Designing a minibinder against Ribonuclease P protein component 1

This site poses a problem of mixed chemistry: strands bearing greasy isoleucines run beside charged and amide side chains, and a binder must cover the former while finding partners for the latter. The target is Ribonuclease P protein component 1 from a Candidatus Woesearchaeota archaeon. All structures and binding outcomes here come from computer prediction, not experiment.

Target sequence: MVKKIVFPHELIGEKIEIIRSKNNSNVGIKGKVIDETKMTLKIKWGEKVKTLLKNNITFKIVRNEQIIIGQEIMKRPEERIKGK

Starting binder: SHFILLVINIFMSMMRRIEKIIRRFRKAPLKDKERILRELIRLFNKVARFLDRVAELVKHGSKEEKRVERELKNSSKVVTKEIIKLIDELAKLQ

Here is the predicted structure of the unmutated complex.
């Protein structure tokens, strides 16, 4: 009945915090998502920009505390928002 | 009010389910912990979305409605911290 959809909304514009990463130096980074592809997120904080592989991270949506396992959103944004 | 009682009842029902899943995670063998943790995260994300709906519904509501919404959000932050601890614990076991 209730559909399990992993964040069916636009990630661009959301502030996120990296909770877990294969590269530990990324843990704790809080940045704004400025681009998304099937396999990556690009985040900006201050003057810094970094492209992260979704498969490598778990992150939190700062606005509402939602926890996203990046492996579960390995779709293009338009496909994920449609629920495909 | 009816609205406040309904919101609290729905939230508490989800919290009781979360507590049960956390207990299952702690008792489960290592081979099952990741599946249970994903189940927990999915249920908690449902709470997050529910509270998003509540926040929108009480945006122009009474002081009491806004206070209850704020208190429920603060409670959900405690659960976020617990889930992060479980994520870390599982990572150390693997």
């Amino acid at each position: 009945m209730v559909k399990k959809i992993v964040f069916p909304h636009e990630l661009i514009g959301e502030k996120i915090e990296i909770i877990r990463s294969k590269n530990n130096s990324n843990v704790g980074i809080k940045g704004k998502v400025i681009d998304e592809t099937k396999m990556t997120l690009k985040i900006k904080w201050g003057e810094k920009v970094k492209t992260l592989l979704k498969n490598n991270i778990t992150f939190k949506i700062v606005r509402n505390e939602q926890i996203i396992i990046g492996q579960e959103i390995m779709k293009r944004p338009e496909e994920r928002i449609k629920g495909k | 009010s009816h609205f406040i009682l309904l919101v609290i009842n729905i939230f508490m029902s989800m919290m009781r389910r979360i507590e049960k899943i956390i207990r299952r995670f702690r008792k489960a063998p290592l081979k099952d912990k990741e599946r249970i943790l994903r189940e927990l995260i999915r249920l908690f994300n449902k709470v997050a979305r529910f509270l998003d709906r509540v926040a929108e519904l009480v945006k122009h509501g009474s002081k009491e409605e806004k206070r209850v919404e704020r208190e429920l959000k603060n409670s959900s932050k405690v659960v976020t911290k617990e889930i992060i601890k479980l994520i870390d614990e599982l990572a150390k076991l693997q």

The 94-residue binder meets the target with its second and third helices. Each round makes replacements in the template, meaning the best binder so far, and is judged against it.

What does A48R+D52Y do in the second helix?

Result: It is predicted to be harmful, and no reliable binding arrangement emerges. In the template, Ala48 rests against the target's Asn64 and Gln66, while Asp52 forms a salt bridge with target Arg63 and a hydrogen bond with Asn64. Crowding at 48 or the lost charge at 52 could be responsible.

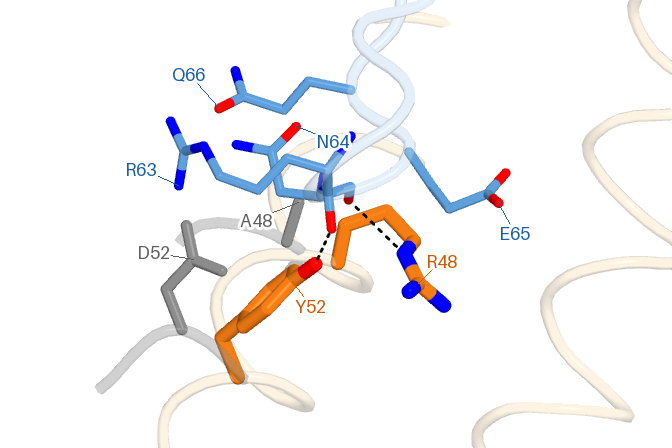
A48R+D52Y near target Arg63, Asn64, Glu65 and Gln66, with old side chains gray, new ones orange and target residues blue. Throughout, dashed lines are the polar contacts of just the one model drawn; the text follows the consensus of the predictions, so the two can differ.

How does T80Y+A91Y fare in the third helix?

Result: Computed binding goes down sharply, leaving the binder's placement uncertain. Thr80 hydrogen-bonds to the target's Glu65 and touches its Ile67, whereas Ala91 only grazes its Arg20. One or both rings may be too bulky.

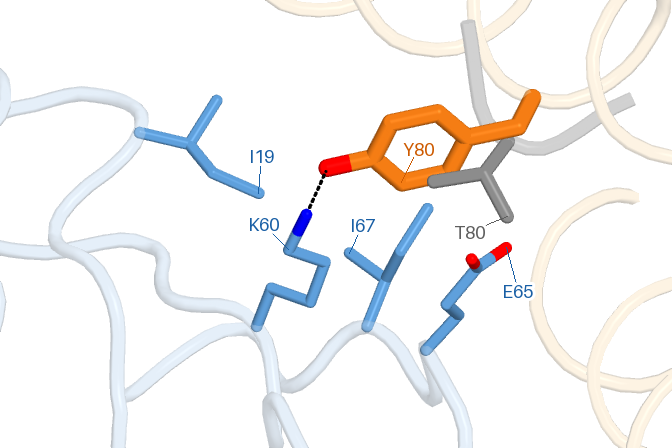
T80Y with target Ile19, Lys60, Glu65 and Ile67.

What comes of E19Q+R49L?

Result: The pair is expected to enhance affinity and becomes the template. Binder position 19, in the first helix, makes no lasting contact either way. Arg49 only brushes the target's Gln66, but Leu49 settles against its Pro8, and binder Thr80 gains a hydrogen bond to the target's Glu65 backbone. The new nonpolar contact is a plausible cause, though neither replacement is tested alone.

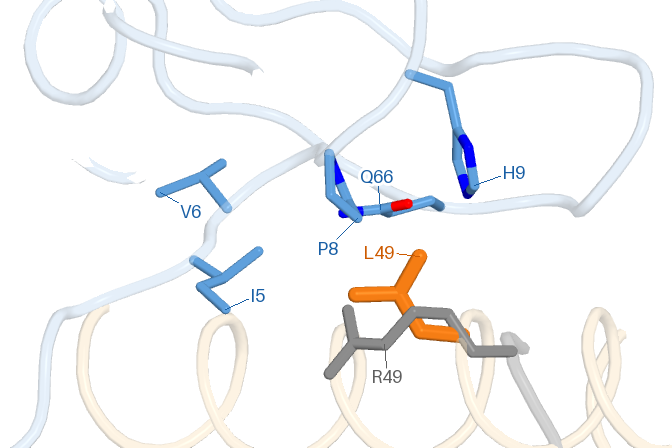
R49L with target Ile5, Val6, Pro8, His9 and Gln66.

What happens with N45M, in the second helix?

Result: It is predicted to destabilize the complex severely, and no dependable fit is found. Asn45 lies against the target's Gln66 and hydrogen-bonds to the backbone of its Ile67. Methionine has no amide to make that bond, which probably helps locate the helix on the strand.

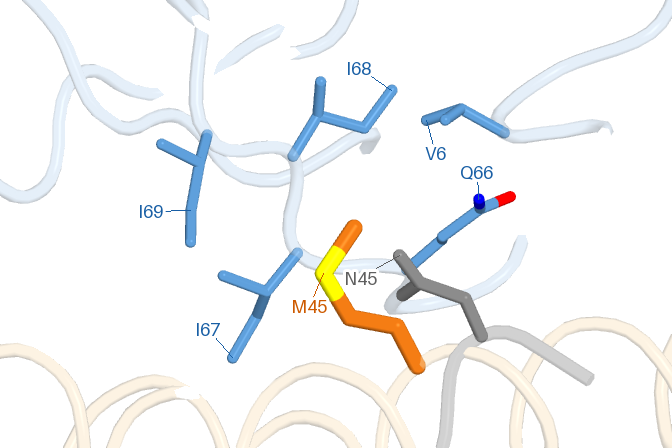
N45M, overlaid on the template's pose, with target Val6, Gln66, Ile67, Ile68 and Ile69.

What is the effect of S76H, in the third helix?

Result: Computed binding goes up greatly, and His76 joins the template. Serine has no regular partner, and histidine only skims the target's Asn64 and Glu65. Nearby, binder Phe44 gains contact with target Glu65 and Ile67, and Ala48 shifts from Gln66 to Asn64, although the salt bridge from binder Arg42 to target Glu72 and Thr80's backbone bond disappear. Histidine's own contacts hardly explain the gain; it may help its neighbours seat better.

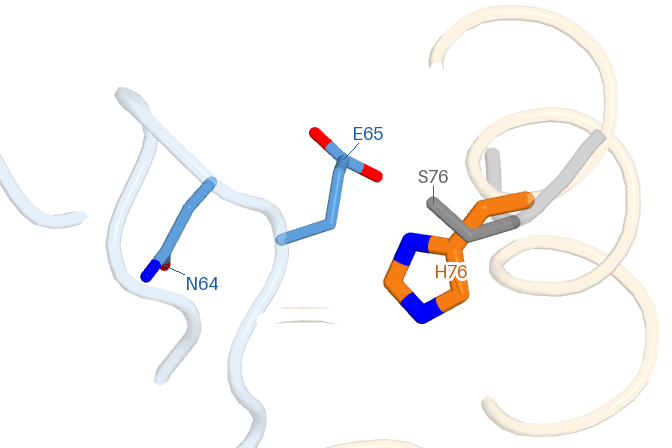
S76H with target Asn64 and Glu65.

How does L5I+L49M compare?

Result: It is predicted to be harmless but no improvement, so the template stays. Binder position 5, in the first helix, has no stable contact before or after. Leu49 now rests on the target's Gln66, which Met49 touches more lightly, suggesting some latitude among nonpolar side chains here.

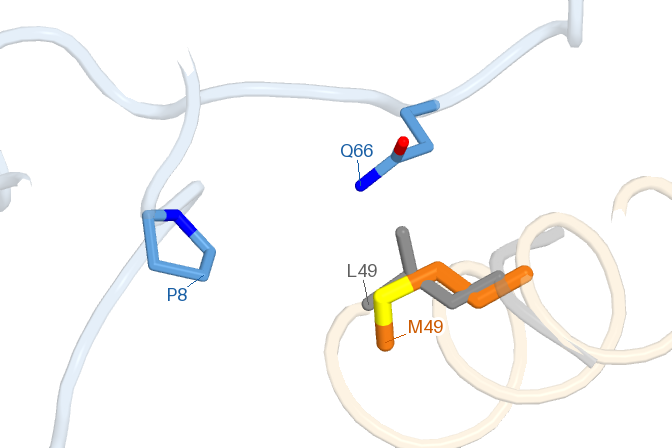
L49M with target Pro8 and Gln66.

What does F44L+K77Y bring?

Result: It is expected to reduce affinity greatly. Phe44 spans the target's Glu65 and Ile67, but leucine reaches only Ile67. Tyr77 lies on Glu65 as lysine does, without the complementary charge. Binder Thr80 also loses its hydrogen bond to Glu65, so weaker engagement of that glutamate may be the common thread.

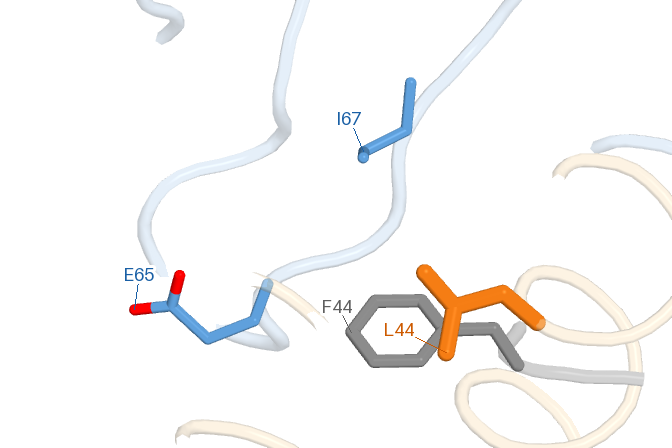
F44L with target Glu65 and Ile67.

What about K77L+T80R, both in the third helix?

Result: The pair is predicted to be very harmful, with no trustworthy pose. Both original residues contact the target's Glu65. Arginine could in principle pair with it, but may be too long for the space threonine fills, while leucine removes a neighbouring positive charge.

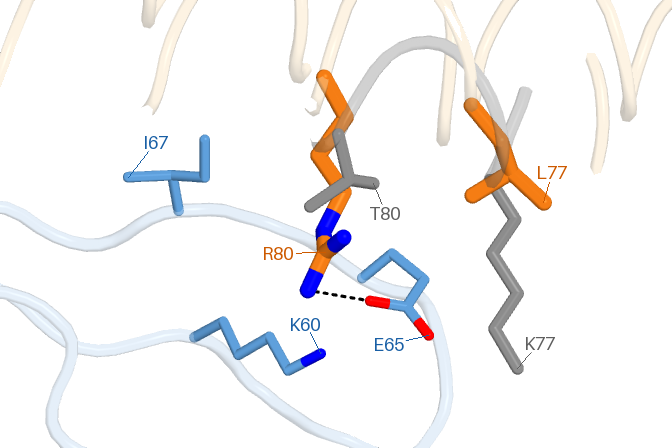
K77L+T80R with target Lys60, Glu65 and Ile67.

What follows from R38K+D52P, in the second helix?

Result: Computed binding falls steeply. Lys38 keeps arginine's contact with the target's Ile69 but not its salt bridge to Glu72. Pro52 gives up aspartate's bonds to target Arg63 and Asn64 and may also distort the helix. Polar links vanish at both ends of the interface, and their costs cannot be separated.

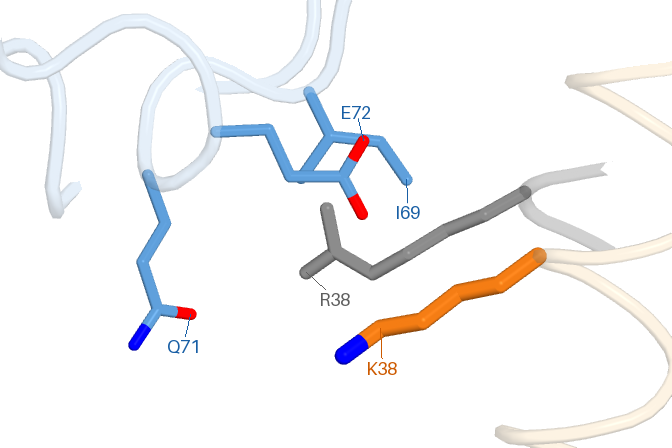
R38K with target Ile69, Gln71 and Glu72.

How does N45Q behave?

Result: It is predicted to destabilize the complex strongly, and the binder finds no convincing position. Glutamine keeps the amide with which Asn45 bonds to the target's Ile67 backbone, but holds it one carbon farther out. Together with the methionine result, this suggests that reach matters as well as polarity.

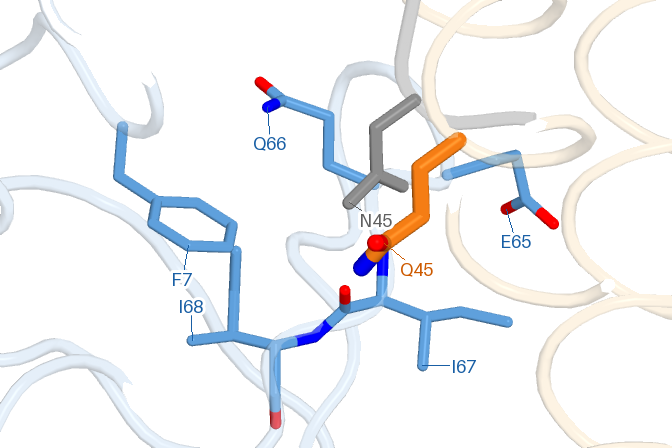
N45Q, overlaid on the template's pose, with target Phe7, Glu65, Gln66, Ile67 and Ile68.

What does A48L+D88G change?

Result: A large drop in affinity is expected. Leu48 contacts the target's Glu65 and Gln66 in place of Asn64, the binder shifts, and its Asp52 loses the salt bridge to target Arg63. In the third helix, Gly88 gives up aspartate's bridge to target Arg20. Leucine may wedge the surfaces apart, and glycine may loosen the helix.

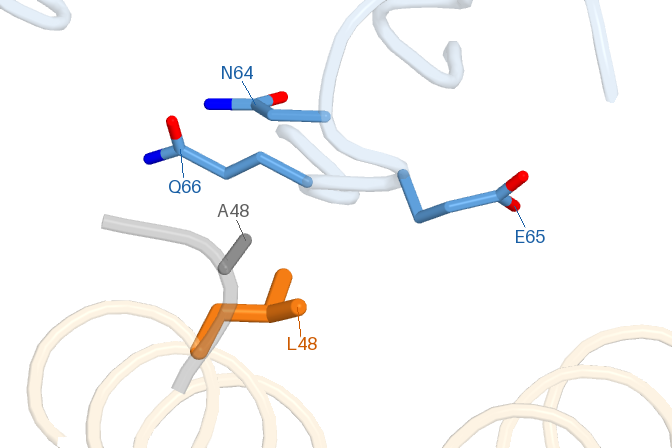
A48L with target Asn64, Glu65 and Gln66.

Where does K73F, in the third helix, lead?

Result: Computed binding goes down heavily. Lys73 scarcely meets the target's Arg63, whereas phenylalanine presses on its Asn64 and Glu65. Binder Phe44 and Ala48 lose their contacts with those residues, and Arg42 takes over from Arg38 in pairing with target Glu72. The ring seems to add contact at its neighbours' expense.

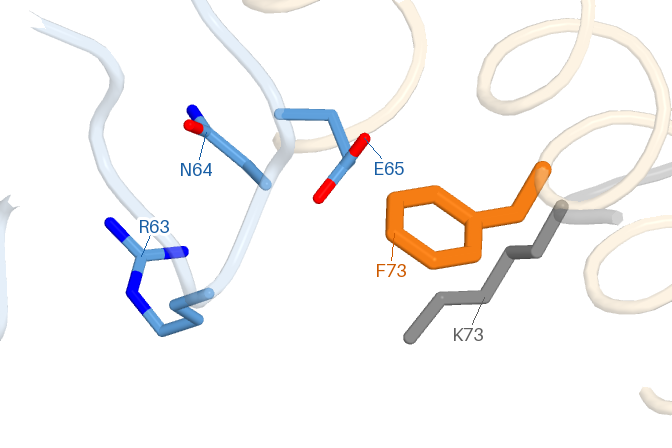
K73F with target Arg63, Asn64 and Glu65.

What is the outcome of F44W?

Result: It is predicted to be strongly harmful. Despite its size, tryptophan makes only glancing contact with the target's Glu65 and Ile67, where phenylalanine sits snugly, and binder Thr80 loses its hydrogen bond to Glu65. The space appears to suit a single ring.

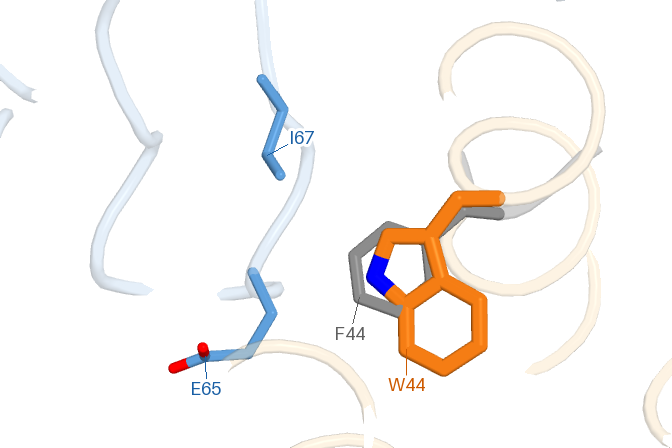
F44W with target Glu65 and Ile67.

How does T80S+D88Q perform?

Result: It is predicted to stabilize the complex, and both replacements are carried forward. Ser80 keeps threonine's hydrogen bond and contact with the target's Glu65. Gln88 exchanges the salt bridge to target Arg20 for contact with target Ile19 and a hydrogen bond to its backbone, while binder Glu34 picks up Arg20. This added backbone bond may explain the gain, but serine could contribute too.

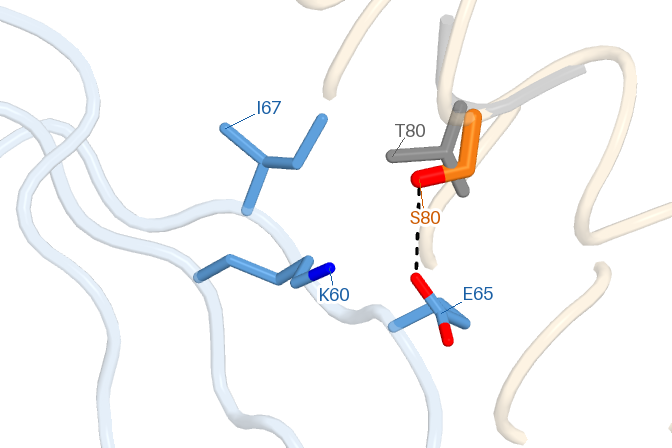
T80S with target Lys60, Glu65 and Ile67.

What does E34D+K73R do?

Result: Computed binding is essentially unchanged, and the template is kept. The shorter Asp34, in the second helix, loses the salt bridge to the target's Arg20. Arg73 grazes target Asn64, where lysine has no consistent contact. The bridge looks dispensable, unless arginine compensates.

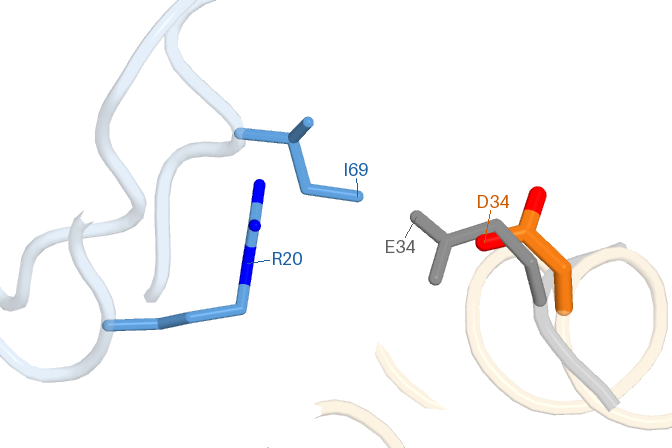
E34D with target Arg20 and Ile69.

What happens with R38D+L90T?

Result: It is expected to reduce affinity. Arg38, though close to the target's positive Lys4, covers its Ile69 and bonds to its Gln71 and Glu72. Aspartate retains only a faint touch on Ile69 and shares Glu72's charge. In the third helix, Thr90 loses leucine's marginal contact with target Arg20, so position 38 is the likelier cause.

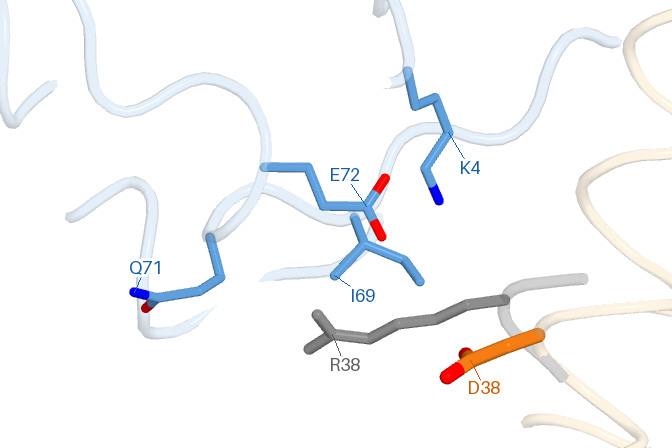
R38D with target Lys4, Ile69, Gln71 and Glu72.

The best design overall carries E19Q+R49L+S76H+T80S+D88Q. Its interface is modelled with confidence, and its predicted binding is far better than the starting binder's.

Final sequence: SHFILLVINIFMSMMRRIQKIIRRFRKAPLKDKERILRELIRLFNKVALFLDRVAELVKHGSKEEKRVERELKNSHKVVSKEIIKLIQELAKLQ

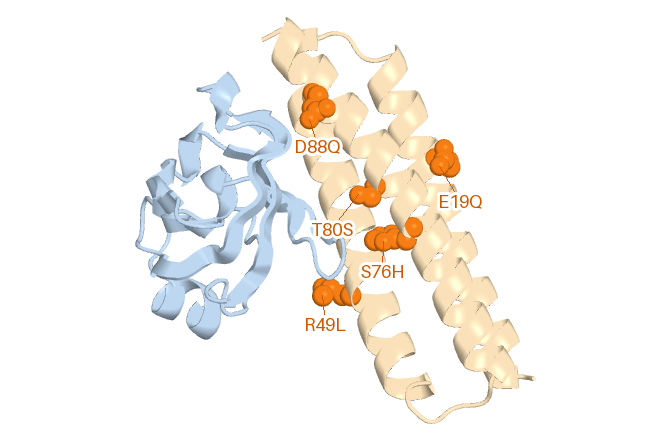
The final complex, with the target pale blue, the binder pale orange and side chains that differ from the start as orange spheres.

What does this target want from a binder? The predictions favor nonpolar cover for its Ile19, Ile67 and Ile69, supplied by binder Ile41, Phe44, Ile83, Ile84 and Ile87, with Leu or Met at 49. Around that core they favor polar groups of suitable reach: Asn45 and Gln88 for the target's backbone, a small hydroxyl at 80 and Lys77 beside target Glu65, Arg38 for target Glu72, and Asp52 for target Arg63 and Asn64. Single replacements give the clearest support to Asn45, Phe44 and His76; the other preferences rest on paired changes or contacts alone. The predictions argue against a longer side chain at 45, tryptophan at 44 and phenylalanine at 73 and, less certainly, against bulk at 48 or 80 and loss of the charged partners at 38 and 52.